The target is a transcriptional regulator from Erythrobacteraceae.

Target sequence: MDVRTRLATNMKALRKARGWSQEALADEAGLDRTYVSGIERKVKNPTITVIERIAVALGCPLGELLD

Starting nanobody, numbered sequentially along the chain: QVQLVESGGGLVQAGGSLRLSCAASGNIRNIFAMGWYRQTPGSQRELVATIRYGSGGYAGNTNYVDSVKGRFTISGDNAKNTVYLQMSSLKPEDTAVYYCNLIKPDYSEGKVDDYWGQGTQVTVSS

Here is the predicted structure of the unmutated complex.
Amino acid sequence: MDVRTRLATNMKALRKARGWSQEALADEAGLDRTYVSGIERKVKNPTITVIERIAVALGCPLGELLD
Amino acid sequence: QVQLVESGGGLVQAGGSLRLSCAASGNIRNIFAMGWYRQTPGSQRELVATIRYGSGGYAGNTNYVDSVKGRFTISGDNAKNTVYLQMSSLKPEDTAVYYCNLIKPDYSEGKVDDYWGQGTQVTVSS
């Protein structure tokens, strides 16, 4: 399984469980909405530091995003 | 396919209580979360509460919209594949159609599937 597919799917599931749009997640993580959209469309390859910011915003460990 | 059947709605006076149930059936492997949303006419559907599904069943990870914190409790029963919303201290502004939601990741397609119940009306009179 491609890691970008795993990240995109997990990130989308986690934000939906919080009732968050892509924009709400982007605001919480300090990212641009189009960058969040790009991750979910698997056209971005974010750094580990960006992934950690997303994990902090979602209140989950890194492993939940990547596994 | 996933089917969600809601029950427990109705008319209740302000300050009263109701318990909503949502039974899931069909292809219910790999559930990520279940929850309740509500909608009034002319508004968008809003999240009320969610509960995460973990290994071995419904986990303790819950989420509530601020307006229901302390009044509503979401819980689950693994044996029945059912989630509940216990609503207490009901207010007229809680009047809405309540929808059960189930979130299921599809890693083969890179998607997250949403499933919705038909909705159950909750009416709180003053």
């Amino acid at each position: 399984m491609d890691v970008r597919t795993r990240l995109a799917t997990n990130m989308k599931a986690l934000r939906k469980a919080r009732g968050w749009s892509q924009e709400a997640l982007a605001d919480e993580a300090g990212l641009d909405r189009t960058y969040v959209s790009g991750i979910e469309r698997k056209v971005k390859n974010p750094t580990i530091t960006v992934i950690e910011r997303i994990a902090v915003a979602l209140g989950c460990p890194l492993g939940e995003l990547l596994d | 396919q996933v089917q969600l059947v809601e029950s427990g709605g109705g008319l209740v006076q302000a300050g009263g209580s109701l318990r909503l149930s949502c039974a899931a059936s069909g292809n219910i492997r790999n559930i990520f979360a279940m929850g309740w949303y509500r909608q009034t006419p002319g508004s968008q559907r809003e999240l009320v509460a969610t509960i995460r599904y973990g290994s071995g069943g419904y986990a303790g990870n819950t989420n509530y919209v601020d307006s229901v914190k302390g009044r509503f409790t979401i819980s689950g029963d693994n044996a029945k594949n059912t989630v509940y919303l216990q609503m207490s201290s009901l207010k007229p502004e809680d009047t809405a159609v309540y929808y059960c939601n189930l979130i299921k990741p599809d890693y083969s397609e890179g998607k997250v599937d949403d499933y919705w119940g038909q909705g159950t009306q909750v009416t709180v009179s003053s």

Every structure and every effect on binding described here is a computer prediction, not a measurement.

## Design 1: R52K+Y107W

For mutant R52K+Y107W, predicted target binding is diminished relative to the starting nanobody. In the binder's CDR2 loop, lysine keeps the salt bridge that Arg52 makes with target Glu64. In CDR3, tryptophan covers target Met1, Thr9 and Asn10 as Tyr107 does, but lacks its hydrogen bond to Asn10. That loss is a plausible cause, though the lysine may contribute. The starting design remains the incumbent.

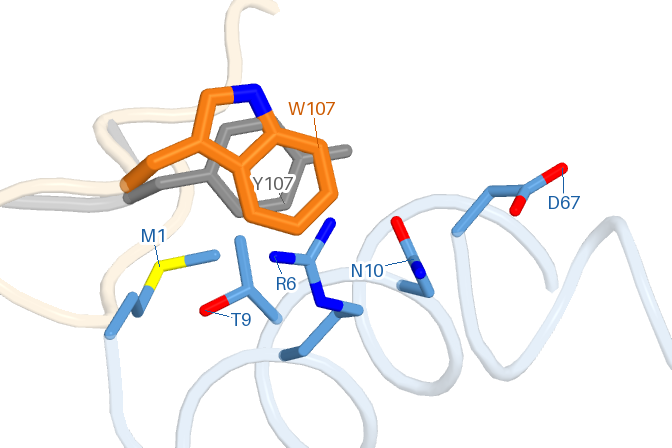
Y107W near target Met1, Thr9 and Asn10, with the old side chain in gray, the new one in orange and target residues in blue. Dashes in these pictures mark polar contacts in a single prediction; the text goes by what most predictions agree on, which may be fewer bonds.

## Design 2: Y107K+S108I+V112I

Y107K+S108I+V112I is predicted to be strongly unfavorable for binding. In the incumbent's CDR3, Ser108 has no steady partner, but Tyr107 lies against the target's N-terminal region and Val112 against target Thr9, Lys12, Ala13 and Lys16. The variant cannot be placed reliably, so a lost ring and a crowded isoleucine are only possible explanations. The incumbent stays.

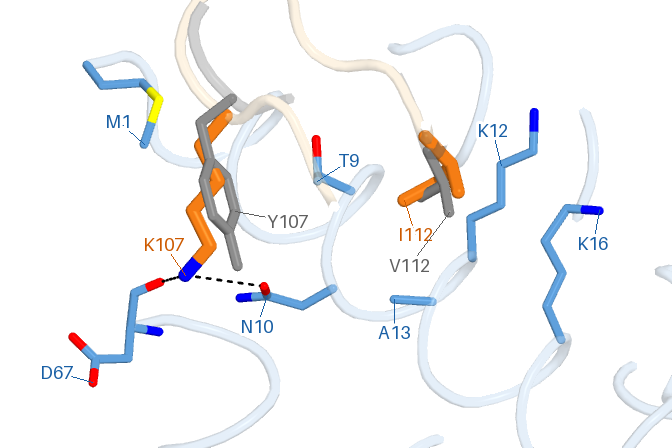
Y107K and V112I, with target Thr9, Asn10, Lys12, Ala13 and Lys16.

## Design 3: F32M+Y107M+G110S

Where F32M+Y107M+G110S is made, the binder's predicted affinity slips. In CDR1, Met32 reaches target Ala13 and Leu14 but misses Ala17, which Phe32 also covers. Binder Met107 touches target Met1, Arg6 and Thr9 but lets go of Asn10.

There are gains, including hydrogen bonds from binder Ser110 to target Lys42 and from binder Arg52 to the backbone of target Gly59. They may not make up for trading rigid rings for flexible chains, and the mutations are dropped.

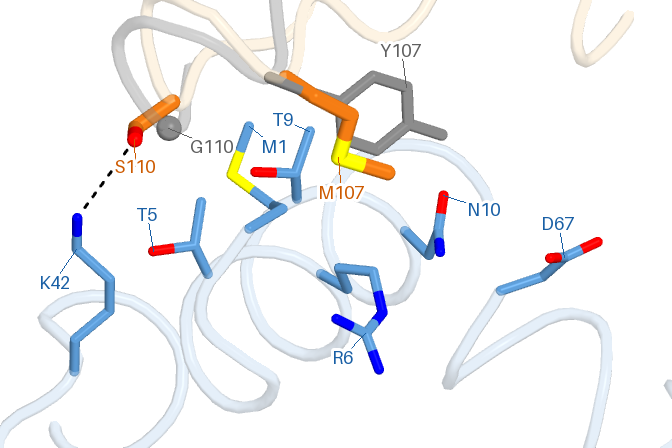
Y107M and G110S, with target Met1, Arg6, Thr9, Asn10 and Lys42.

## Design 4: G110V+K111D+D114E

The modelled grip of the G110V+K111D+D114E variant on the target tightens. Gly110 and Lys111 in CDR3 only graze the target, whereas Val110 rests against target Lys42 and Asp111 forms a salt bridge with target Lys12. Binder Glu114 keeps the salt bridge to target Lys16.

Replacing a positive charge with a negative one probably suits this lysine-rich surface, although no single mutation can take the credit. This design becomes the incumbent.

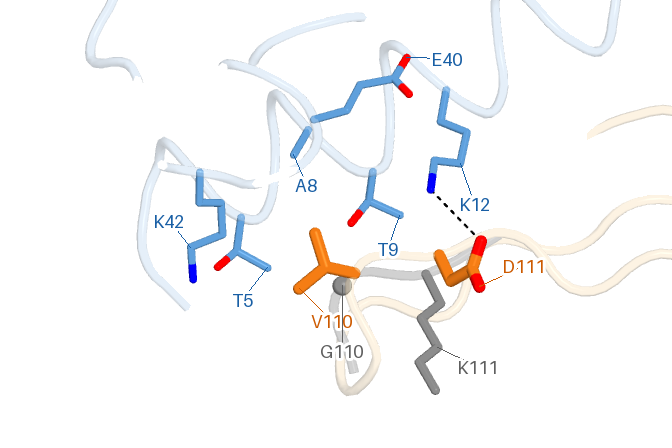
G110V and K111D, with target Thr9, Lys12 and Lys42.

## Design 5: F32G+R52L

Mutant F32G+R52L shows greatly diminished target binding in the prediction. Glycine has no side chain to replace the binder's Phe32 ring on the nonpolar patch of target Ala13, Leu14 and Ala17. Binder Leu52 reaches that same Leu14 but gives up the salt bridge to target Glu64. Uncovering the patch is a likely cost, though the effects cannot be separated. The incumbent stands.

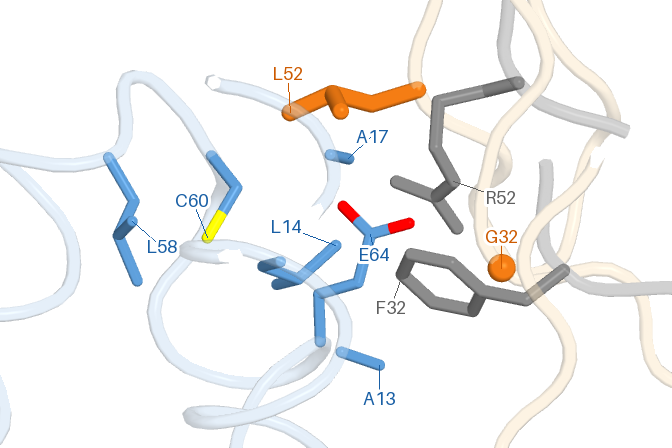
F32G and R52L, with target Ala13, Leu14, Ala17 and Glu64.

## Design 6: F32R+T50H+R52H

F32R+T50H+R52H is computed to be highly unfavorable for binding. No trustworthy complex emerges, so only the old contacts offer clues. A charge replaces the binder's Phe32 at a nonpolar patch, while histidines replace Thr50, which hydrogen-bonds to the backbone of target Ala17, and Arg52, the partner of target Glu64. Any of these could hurt, and none is kept.

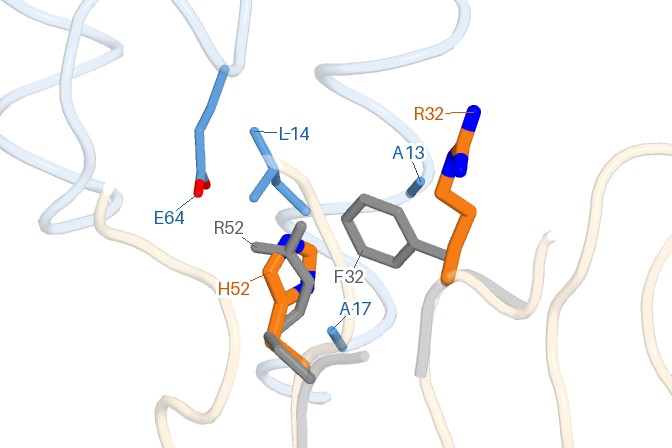
F32R and R52H laid onto the incumbent's pose, with target Ala13, Leu14, Ala17 and Glu64.

## Design 7: F32W+Y107I+V110H

With F32W+Y107I+V110H, the binder's expected affinity falls sharply. Its position on the target becomes too uncertain to read new contacts. Tryptophan may be too large for the spot that binder Phe32 fills, isoleucine's side chain cannot hydrogen-bond to target Asn10, and histidine may fit target Lys42 less well than valine. Design 4 remains the incumbent.

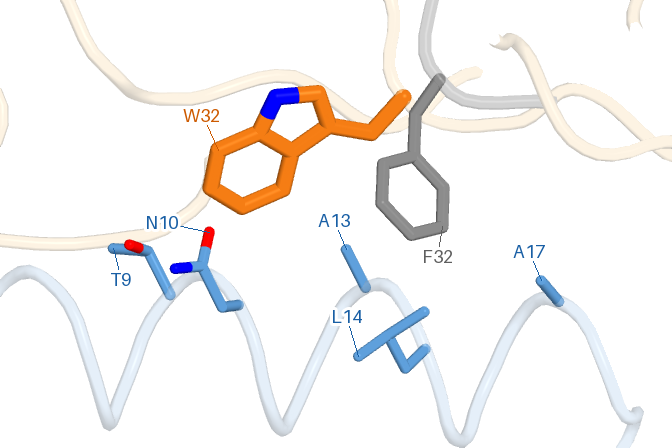
F32W, with target Ala13, Leu14 and Ala17.

## Design 8: A33Y+D111N

The predicted grip of the A33Y+D111N variant loosens. Ala33 in CDR1 only brushes target Ala17, while Tyr33 spreads over target Ala13, Leu14 and Ala17. Yet binder Phe32 loses its hold on Ala13 and Leu14, and binder Thr50 loses its hydrogen bond, suggesting that the new ring competes for surface already in use. Neutral Asn111 also gives up the salt bridge to target Lys12. Neither mutation is kept.

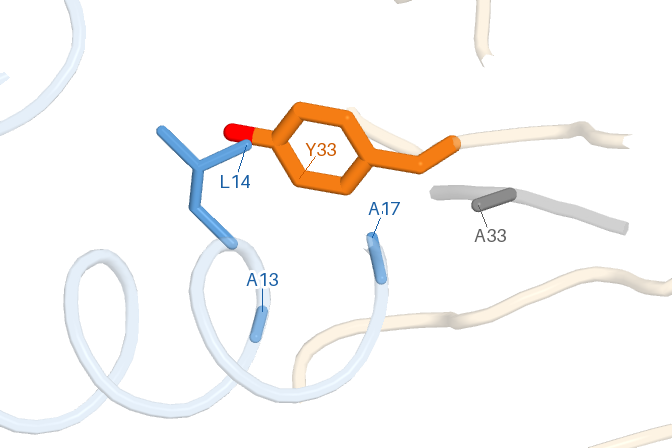
A33Y, with target Ala13, Leu14 and Ala17.

## Design 9: F32Y+A33G+P105G

In mutant F32Y+A33G+P105G, computed target binding is severely diminished. The binder's Ala33 and Pro105 hardly meet the target in the incumbent, and the variant has no dependable bound structure, so contacts explain little. A hydroxyl on the ring at 32 may sit poorly on the nonpolar patch, or the glycines may make CDR1 and CDR3 too flexible. The incumbent is unchanged.

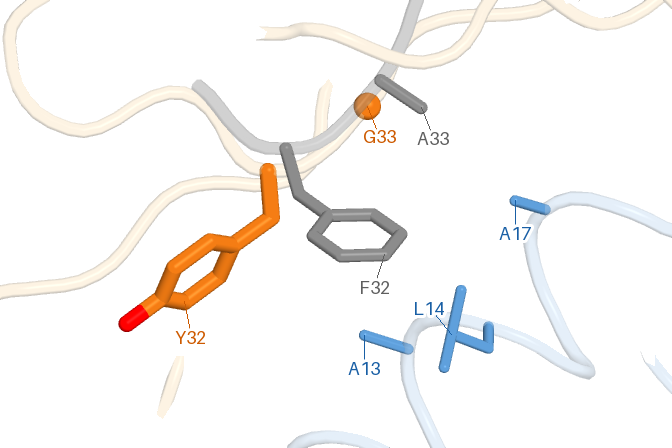
F32Y and A33G laid onto the incumbent's pose, with target Ala13, Leu14 and Ala17.

## Design 10: D106P+V112R

D106P+V112R is predicted to be very unfavorable for binding. The incumbent's Val112 nestles among target Lys12, Ala13 and Lys16, where a long, positive arginine could be both crowded and repelled. Binder Asp106 only skims target Thr9, but proline there could distort CDR3. With no reliable placement of the variant, both ideas remain inferences, and the mutations are discarded.

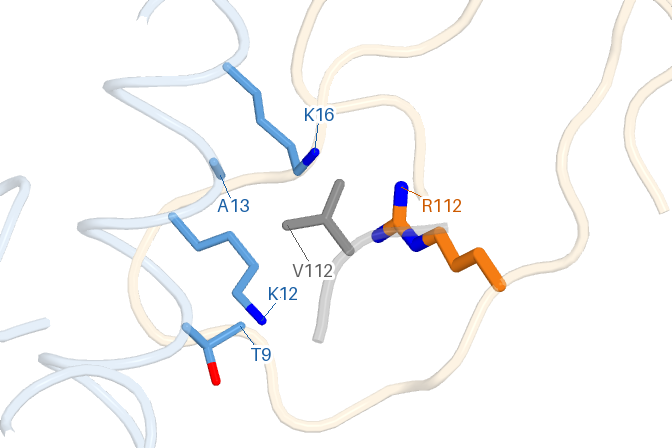
V112R laid onto the incumbent's pose, with target Thr9, Lys12, Ala13 and Lys16.

## Design 11: D106N+V112A

Where D106N+V112A is made, modelled affinity slips. Binder Asn106 stays as marginal as the aspartate it replaces. The smaller Ala112 still touches target Lys12, Ala13 and Lys16, and adds a backbone hydrogen bond to Lys16. That lysine also switches its salt bridge from binder Glu114 to Asp111. The contacts give no clear reason for the decline, though alanine may fill the space less well than valine. The incumbent holds.

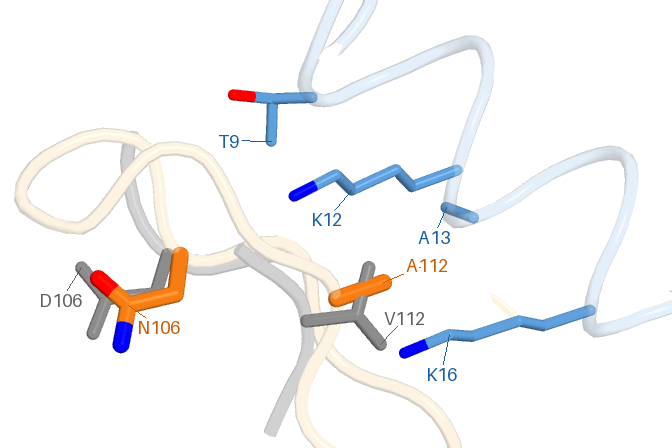
V112A and D106N, with target Thr9, Lys12, Ala13 and Lys16.

## Design 12: T50L+Y107H+V110R

The computed grip of the T50L+Y107H+V110R variant loosens drastically. It settles into no convincing position, leaving the cause open. Leucine lacks the hydroxyl that binder Thr50 offers the backbone of target Ala17, histidine offers less surface than binder Tyr107, and arginine at 110 would put a positive charge beside target Lys42. Design 4 carries on.

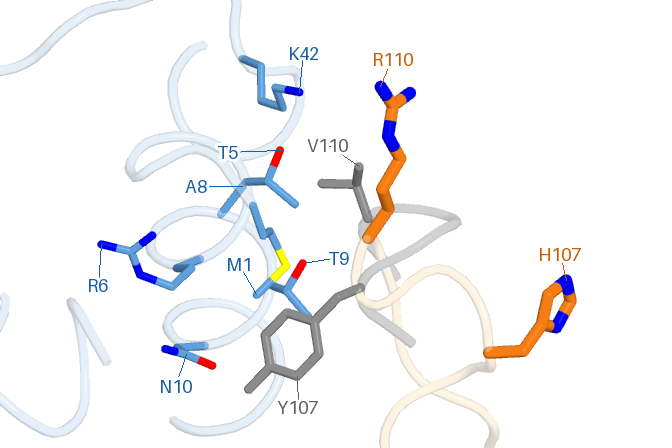
Y107H and V110R laid onto the incumbent's pose, with target Met1, Arg6, Thr9, Asn10 and Lys42.

## Design 13: P105K+D106N

For mutant P105K+D106N, predicted target binding is enhanced. Pro105 in CDR3 scarcely reaches target Thr9, but Lys105 lies along target Thr9, Asn10 and Ala13 and hydrogen-bonds to Asn10. Lysine's long carbon stem and polar tip seem well matched to this partly polar stretch of helix.

Binder Asn106 remains at the fringe, so the contacts point to the lysine, although it is never tested alone. Both mutations enter the new incumbent.

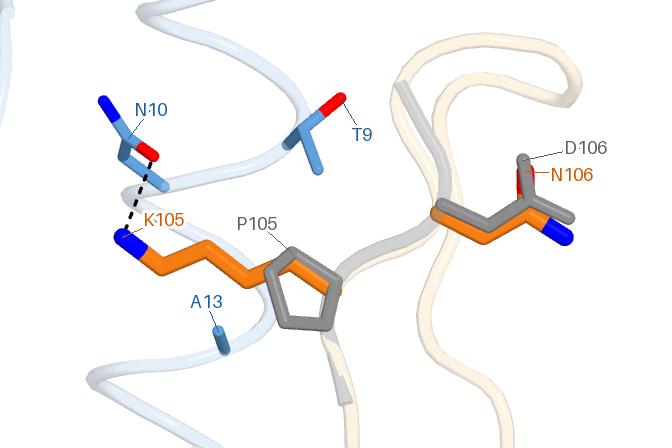
P105K and D106N, with target Thr9, Asn10 and Ala13.

## Design 14: K105A+N106D+E114D

K105A+N106D+E114D is expected to be strongly unfavorable for binding. Binder Ala105 only grazes target Thr9 and Ala13, and the hydrogen bond from this position to Asn10 is gone. Binder Asp106 stays peripheral and Asp114 still pairs with target Lys16, but the salt bridge between binder Asp111 and target Lys12 disappears. The damage may therefore extend along CDR3. Design 13 remains the incumbent.

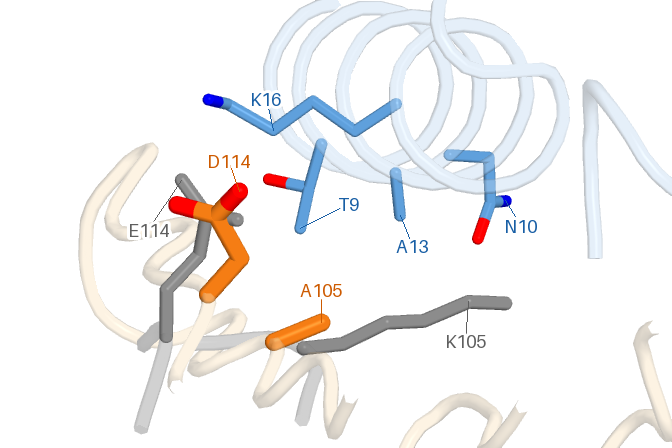
K105A and E114D, with target Thr9, Asn10, Ala13 and Lys16.

## Design 15: R52V+E109R

Where R52V+E109R is made, the binder's predicted affinity climbs. Its Val52 gives up the salt bridge to target Glu64 and only brushes target Ala17, while position 109 has no steady contact before or after.

The new contacts come from an unmutated CDR2 residue, Tyr58, which settles against target Leu14 and Cys60 and hydrogen-bonds to the backbone of target Leu58. Removing the long arginine may make room for this ring, though an effect of the charge reversal at 109 cannot be excluded. This design becomes the incumbent.

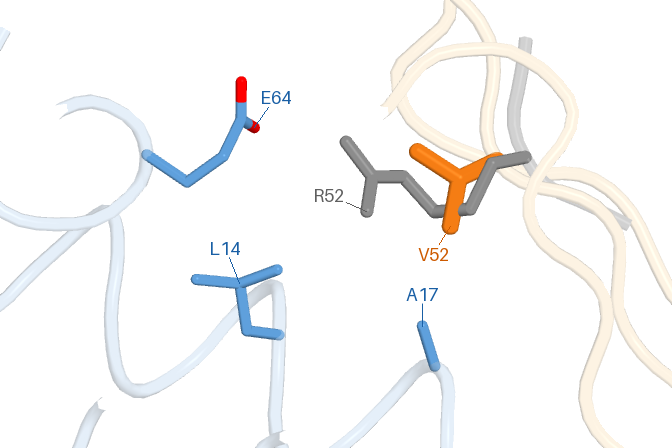
R52V, with target Leu14, Ala17 and Glu64.

## Design 16: V52R+G56S+V110G

The modelled grip of the V52R+G56S+V110G variant loosens. Binder Arg52 regains its salt bridge with target Glu64 while binder Tyr58 loses its new contacts, supporting the idea that the two compete. Binder Gly110 also trades side-chain packing on target Lys42 for a backbone hydrogen bond, and Ser56 finds no steady partner. The blame cannot be assigned to one mutation, and the incumbent stays.

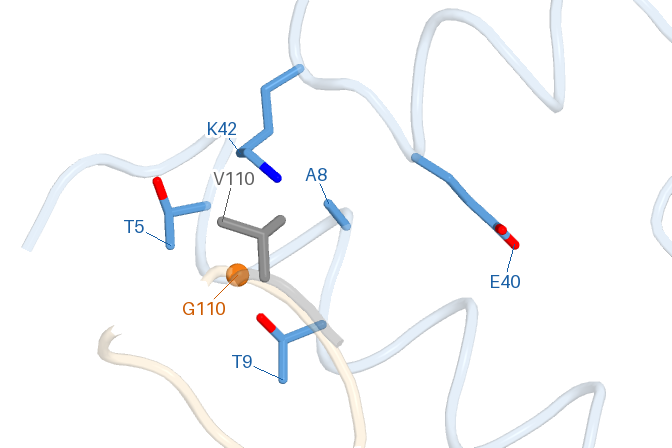
V110G, with target Thr9, Glu40 and Lys42.

## The final design

Design 15 is the best overall, with far better predicted binding than the start and a confidently modelled interface. It carries R52V+P105K+D106N+E109R+G110V+K111D+D114E.

Final sequence: QVQLVESGGGLVQAGGSLRLSCAASGNIRNIFAMGWYRQTPGSQRELVATIVYGSGGYAGNTNYVDSVKGRFTISGDNAKNTVYLQMSSLKPEDTAVYYCNLIKKNYSRVDVDEYWGQGTQVTVSS

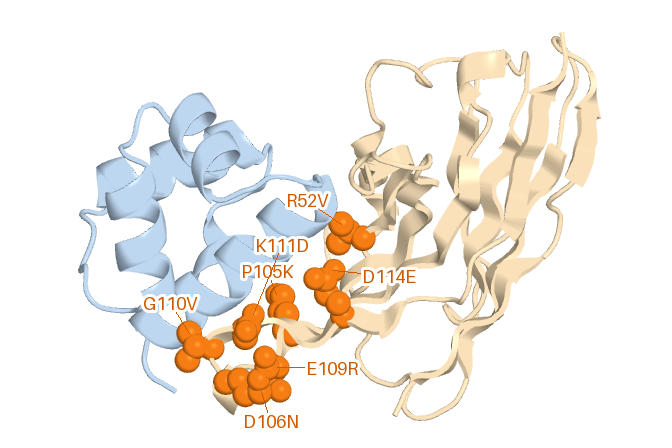
The whole final complex, with the target in pale blue, the binder in pale orange and side chains that differ from the start as orange spheres.

## What this target wants

The predictions favor a binder that covers the target helix from Thr9 to Ala17. At its nonpolar Ala13 and Leu14, they favor phenylalanine at binder position 32, with a small alanine next door. Around target Thr9 and Asn10, they favor side chains that both pack and hydrogen-bond, as Lys105 and Tyr107 do. Every design replacing Phe32 or Tyr107 fares worse, though always with other mutations present.

Target Lys12 and Lys16 are best matched by acidic residues at binder positions 111 and 114 with Val112 between them, and target Lys42 by the binder's Val110. The binder's Tyr37, Thr50 and Asn63 supply hydrogen bonds to the target backbone at Lys16 and Ala17. A compact valine at binder position 52 appears to let Tyr58 extend the interface toward target Cys60.

The predictions caution against combinations that add positive charge at binder positions 110 or 112, put glycine at 32 or 33, enlarge Thr50, or bring a competing ring beside Phe32. They also suggest that a salt bridge is not worth protecting if it keeps a better-fitting neighbor off the target.